# Mutating a nanobody against a glutaredoxin domain-containing protein

Target, a glutaredoxin domain-containing protein from Microbacteriaceae: MSASTTPAELPGTVLVYGRVDCTDTQRTRALLERLAVPAEFLDVESDAALAREAARLGGGPRVPVVRFPDGTVEVEPSDELVLDRLGLER

Starting nanobody: DVQLVESGGGLVQAGGSLRVSCAASGRTSSIKAMGWFRQAPGKEREFVAAIILKSGLTYYADSVKGRFTISRDSAKNTVYLQMNSLKPEDTAVYYCAARKVVYTPLDWGESEYDYWGQGTQVTVSS

Structure prediction before any mutation:
Amino acid sequence: MSASTTPAELPGTVLVYGRVDCTDTQRTRALLERLAVPAEFLDVESDAALAREAARLGGGPRVPVVRFPDGTVEVEPSDELVLDRLGLER
Amino acid sequence: DVQLVESGGGLVQAGGSLRVSCAASGRTSSIKAMGWFRQAPGKEREFVAAIILKSGLTYYADSVKGRFTISRDSAKNTVYLQMNSLKPEDTAVYYCAARKVVYTPLDWGESEYDYWGQGTQVTVSS
């Protein structure tokens, strides 16, 4: 039994806290998918603990909250900012 | 203005493991990704693995997935390629390469890389 079964413990994994029906969440997830970036979607409507964690990381109620592998957190990032945090350019 | 030096190559039996290293020096702050290529005799040089230095994202050629792991040190000046379950067809000169920009869509072709090491020989005996 290992506590490391979550994507957050895998190198290179991006965490996306958000809502299924949120357009900004959808856009960021689609970008990460196109780039073949390991990512985990954390649905804040499915689990109050996830909503609290997203609020803690992002400093408020807004989503998506994106946590990059280096620990950097961005709230409602543009695609360009996501690329920059990943070390990529358009 | 960037120099790349590989080390750790050698002779290993099939099924064995080997780790090669690449140390970057000079204007290393300009480097956004590092990786490995290999060239077997009579073949074109082929992509093996890459790591985005800022984010730690890794990418692999299909032929090495699950067997090879690219990693970096905390200072991000040295990258490693851990090669497990080695096969005779892995025999090649392994080259370290570095690039100043990684554009999307992702392209790991050798023309995308700005700096190259001298290569280190890896020989896998059957």

Numbering is sequential along each chain. The binder's CDR2 lies against target Val37, Pro38 and Leu86, with binder Lys54 forming a salt bridge to target Asp84. CDR3 runs alongside target Leu88 and Glu89 and reaches Leu35.

All structures and binding effects here are computed, not measured. Each step mutates the reference, the best binder so far.

## Step 1

Phenylalanine in place of Tyr59, in CDR2, is predicted to be advantageous. Tyrosine only grazes target Ala36 and Val37, whereas phenylalanine rests against Pro38. A ring without the hydroxyl probably suits this nonpolar patch. The mutant becomes the reference.

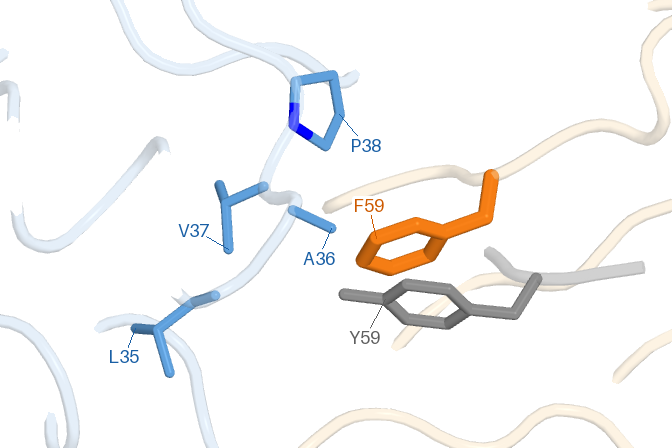
Phenylalanine in place of Tyr59 near target Ala36, Val37 and Pro38, with the old side chain gray, the new orange and the target blue. Each close-up shows one of several predicted models, with close polar atoms joined by dashes; the text goes by what most predictions agree on, which may be fewer bonds.

## Step 2

Aspartate in place of CDR3's Thr104 is predicted to be severely damaging. It reaches target Arg34, in a salt bridge, and Leu83, but gives up threonine's packing against Leu35 and Leu88 and its side-chain hydrogen bond to the Glu89 backbone. Charge seems poorly suited between these leucines.

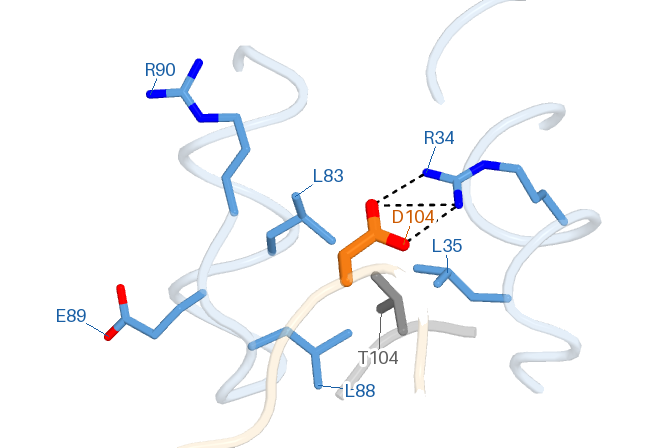
Aspartate in place of Thr104, with target Arg34, Leu35, Leu88 and Glu89.

## Step 3

With isoleucine in place of Ser55, in CDR2, the effect is predicted to be damaging. Isoleucine adds packing against target Phe68 and Asp70 but cannot make serine's hydrogen bond to the Leu86 backbone. Binder Lys54 also loses its salt bridge, so the extra bulk may unsettle the loop.

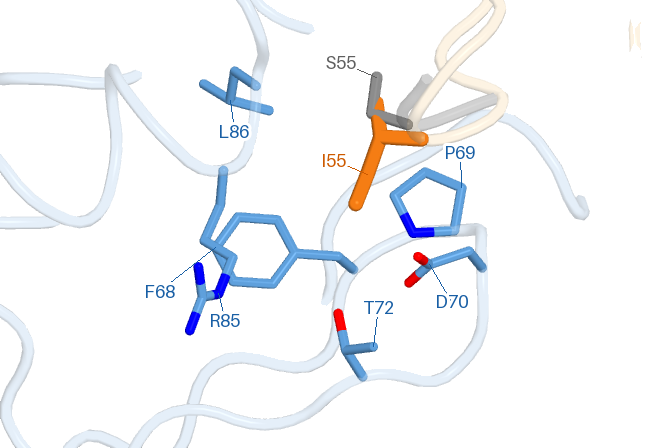
Isoleucine in place of Ser55, with target Phe68, Asp70 and Leu86.

## Step 4

Phenylalanine in place of Leu57 is predicted to be highly damaging. The ring keeps leucine's contacts with target Val37, Pro38 and Pro69 and adds Gly12, Val14 and Leu86. However, binder Ser55 and Thr58 lose hydrogen bonds to the target backbone, suggesting that the ring displaces CDR2.

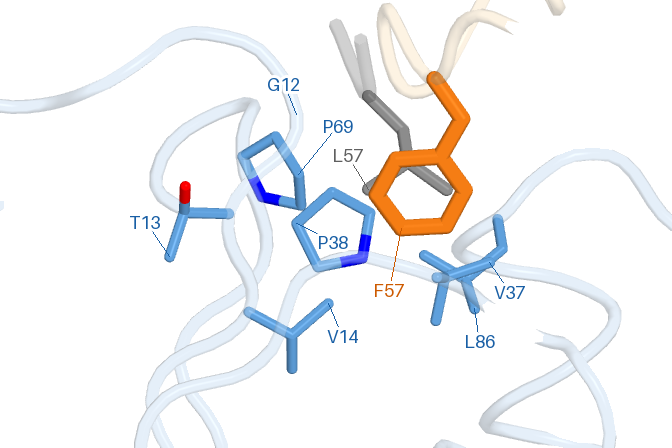
Phenylalanine in place of Leu57, with target Val14, Val37, Pro38 and Pro69.

## Step 5

Leucine in place of both Ser55 and Phe59 is predicted to be severely damaging. No reliable binding pose emerges, so contacts cannot explain the result. The mutations remove the hydroxyl that bonds to target Leu86 and the ring that covers Pro38.

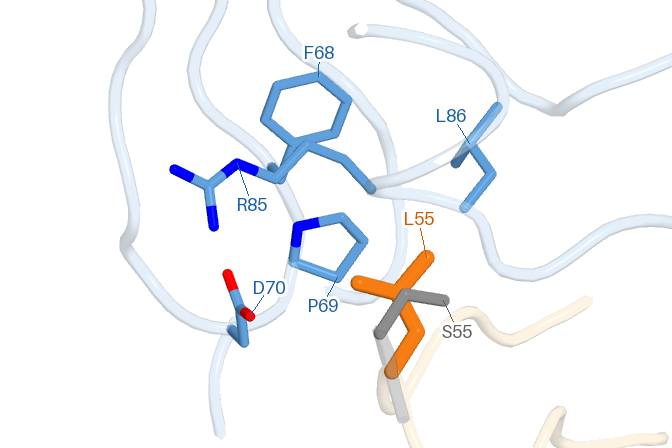
Leucine in place of Ser55, with target Phe68, Asp70 and Leu86.

## Step 6

Together, glycine in place of Leu57 and leucine in place of Thr58 are predicted to be very damaging. Glycine leaves the nonpolar patch at target Val37, Pro38 and Pro69 largely uncovered. Leu58 touches target Pro11 and Gly12 but drops threonine's hydrogen bonds to Gly12. Either loss could matter.

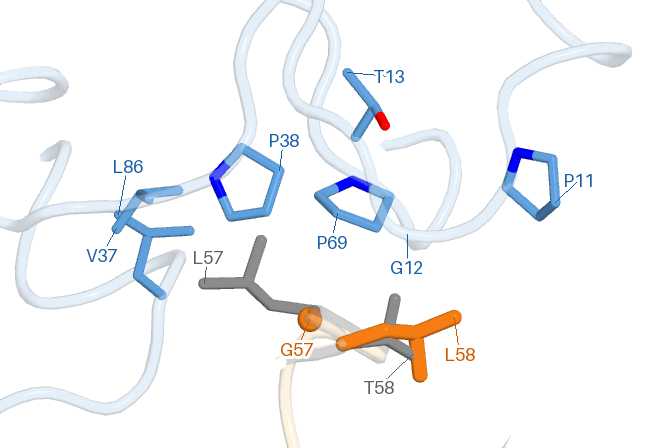
Glycine in place of Leu57 and leucine in place of Thr58, with target Gly12, Val37 and Pro69.

## Step 7

Phenylalanine in place of Thr58, with valine in place of CDR3's Leu106, is predicted to be strongly damaging. Phe58 meets target Pro11 and keeps the main-chain bond to Gly12, but lacks threonine's hydrogen-bonding hydroxyl. The shorter valine hardly reaches target Leu88, where leucine packs. Their effects cannot be separated.

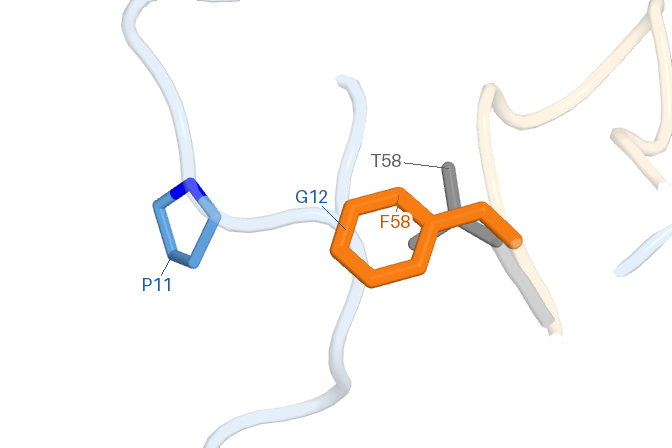
Phenylalanine in place of Thr58, with target Pro11 and Gly12.

## Step 8

The pairing of valine in place of Tyr103 and lysine in place of Leu106 is predicted to be damaging. Valine loses tyrosine's packing against target Glu89, while lysine leaves Leu88 for Leu35, Ala36 and the Arg34 backbone. Binder Thr104 loses its hold on target Leu88 and Glu89, a likely cost.

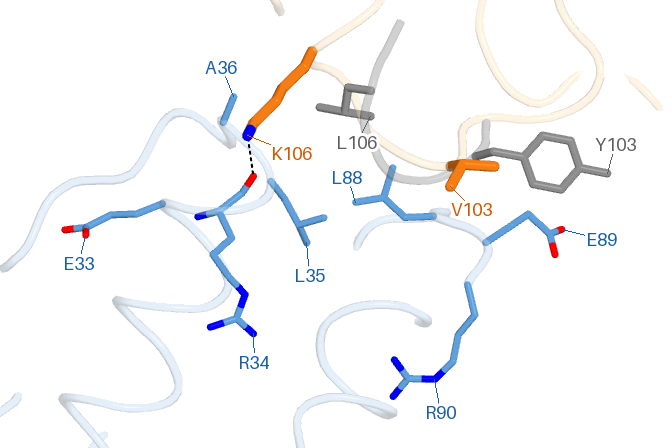
Valine in place of Tyr103 and lysine in place of Leu106, with target Arg34, Leu88 and Glu89.

## Step 9

Proline in place of Ser55, with glycine in place of Thr58, is predicted to be highly advantageous. Proline gives up serine's hydrogen bond to target Leu86 but nestles among Pro69, Asp70, Arg85 and Leu86, keeping the backbone bond to Asp70. Gly58 makes little contact, and binder Gly56 takes over the backbone bond to target Gly12.

Binder Lys54 lets go of target Asp84, while framework residues Arg72 and Ser74 gain hydrogen bonds to target Glu9. A rigid proline and a flexible glycine may together reseat the loop, though neither can be credited alone. This becomes the reference.

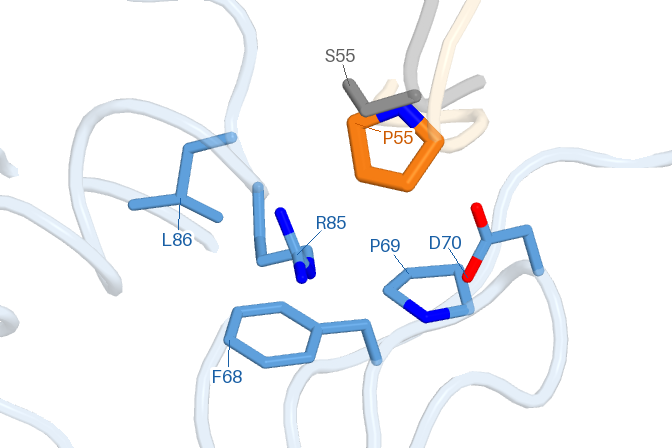
Proline in place of Ser55, with target Pro69, Asp70, Arg85 and Leu86.

## Step 10

Histidine in place of CDR3's Val102 is predicted to be severely damaging. Valine lies against target Leu88 and pairs its backbone with Glu89. The mutant has no dependable pose, so a poor fit of the larger, more polar ring is only an inference.

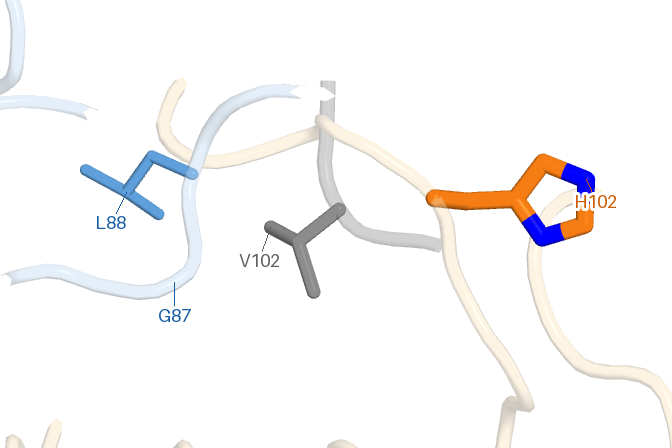
Histidine in place of Val102, with target Gly87 and Leu88.

## Step 11

Glutamine in place of Pro55 plus glycine in place of Leu57 is predicted to be very damaging. Of proline's target partners, glutamine keeps only Leu86, and glycine abandons leucine's packing on Val37, Pro69 and Leu86. The binder shifts, losing backbone bonds to target Gly12 and Glu9, perhaps because CDR2 is less well anchored.

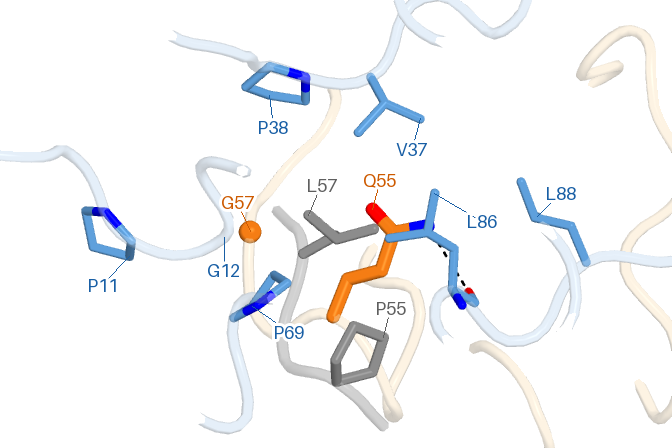
Glutamine in place of Pro55 and glycine in place of Leu57, with target Val37, Pro69 and Leu86.

## Step 12

Glutamate in place of Ile51, alongside isoleucine in place of Leu57, is predicted to be damaging. Glutamate touches target Pro11 more closely than Ile51 does, and Ile57 keeps leucine's partners while adding Pro38. The contacts do not explain the decline, although charge against a proline may be unfavorable.

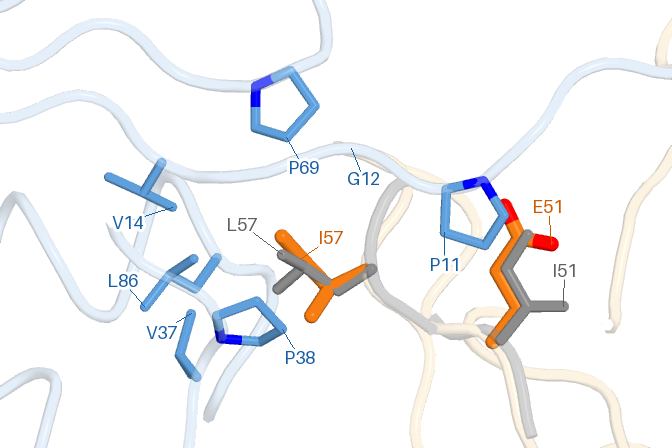
Glutamate in place of Ile51 and isoleucine in place of Leu57, with target Pro11, Val37 and Pro38.

## Step 13

Tyrosine in place of Val102 and serine in place of Thr104 are jointly predicted to be severely damaging. Both original residues grip target Leu88 and Glu89, and the mutant finds no credible pose. As in step 10, a ring at 102 may be too bulky, though serine also lacks threonine's methyl group.

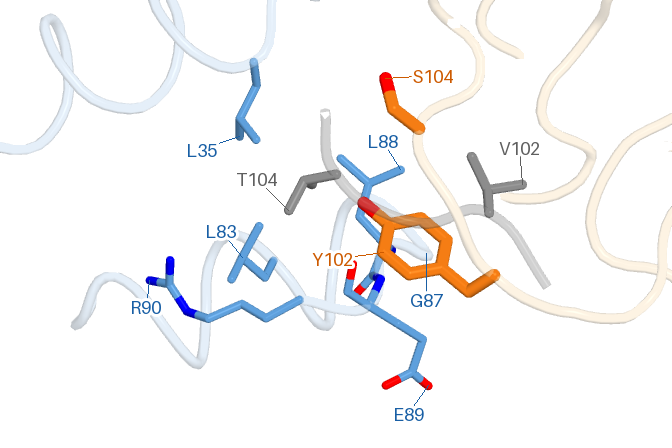
Tyrosine in place of Val102 and serine in place of Thr104, overlaid on the reference pose beside target Leu35, Leu88 and Glu89.

## Step 14

On its own, glutamine in place of Pro55 is predicted to be damaging. It packs broadly and hydrogen-bonds to target Asp70 and Arg85, but proline's backbone-to-backbone bond with Asp70 disappears, and binder Leu57 leaves target Pro69. Proline's shape may matter more than added polar contacts. The milder decline than in step 11 supports keeping Leu57.

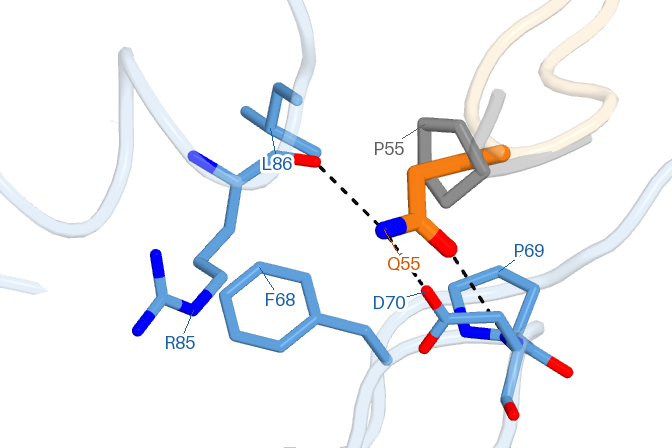
Glutamine in place of Pro55, with target Phe68, Asp70 and Arg85.

## Step 15

Arginine in place of both Lys54 and Leu106 is predicted to be strongly damaging. Arg54 loses the salt bridge that lysine now makes with target Asp70. Arg106 bonds to the backbone of target Leu35 and Ala36, which leucine only brushes. This apparently cannot offset the losses, which include packing by binder Leu57, Phe59 and Thr104.

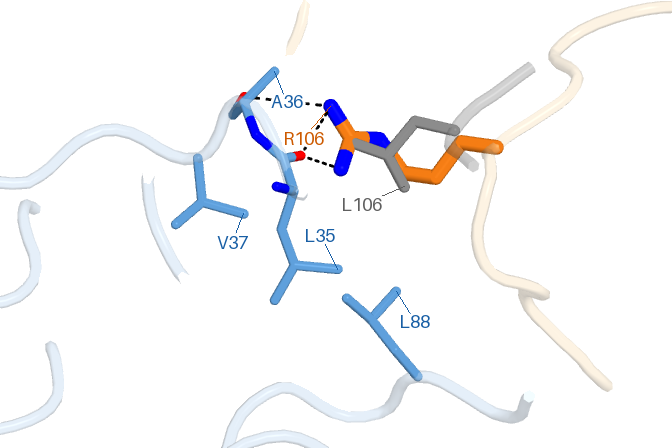
Arginine in place of Leu106, with target Leu35, Ala36 and Leu88.

## Step 16

Threonine in place of Pro55, combined with glutamate in place of Phe59, is predicted to be highly damaging. Threonine retains only target Leu86. Glutamate keeps Pro38 but loses Val37, putting charge on a nonpolar surface. The binder moves and its framework releases target Glu9; either mutation could be responsible.

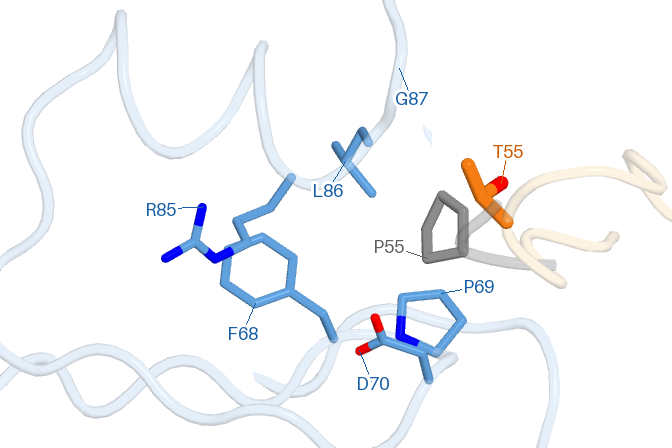
Threonine in place of Pro55, with target Pro69, Asp70 and Leu86.

## The final design and what the target wants

The best design, from step 9, carries Pro55, Gly58 and Phe59. It is predicted to bind far better than the start, with a confidently modelled interface.

Final sequence: DVQLVESGGGLVQAGGSLRVSCAASGRTSSIKAMGWFRQAPGKEREFVAAIILKPGLGFYADSVKGRFTISRDSAKNTVYLQMNSLKPEDTAVYYCAARKVVYTPLDWGESEYDYWGQGTQVTVSS

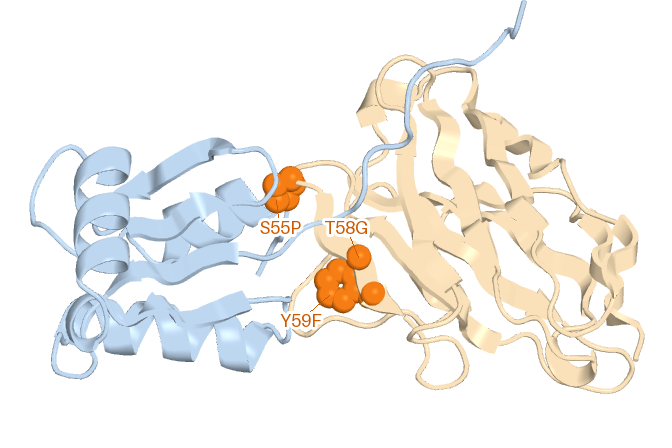
The final complex, with the target pale blue, the binder pale orange and side chains that differ from the start as orange spheres.

In CDR2, the predictions favor proline at 55, paired with glycine at 58, against target Pro69, Asp70, Arg85 and Leu86. They favor leucine at 57 and phenylalanine at 59 over the nonpolar surface around target Val37. In this arrangement binder Lys54 pairs with target Asp70, Gly56 bonds to target Gly12, and the framework holds target Glu9.

In CDR3, they favor compact Val102 and Thr104, which pack against target Leu88 and pair backbones with Glu89. Binder Tyr103 and Leu106 appear worth keeping, though each is changed only in combination.

The predictions disfavor rings at 102, negative charge at 104, and either phenylalanine or glycine at 57. Added contacts or salt bridges tend not to pay when existing packing and backbone hydrogen bonds are lost.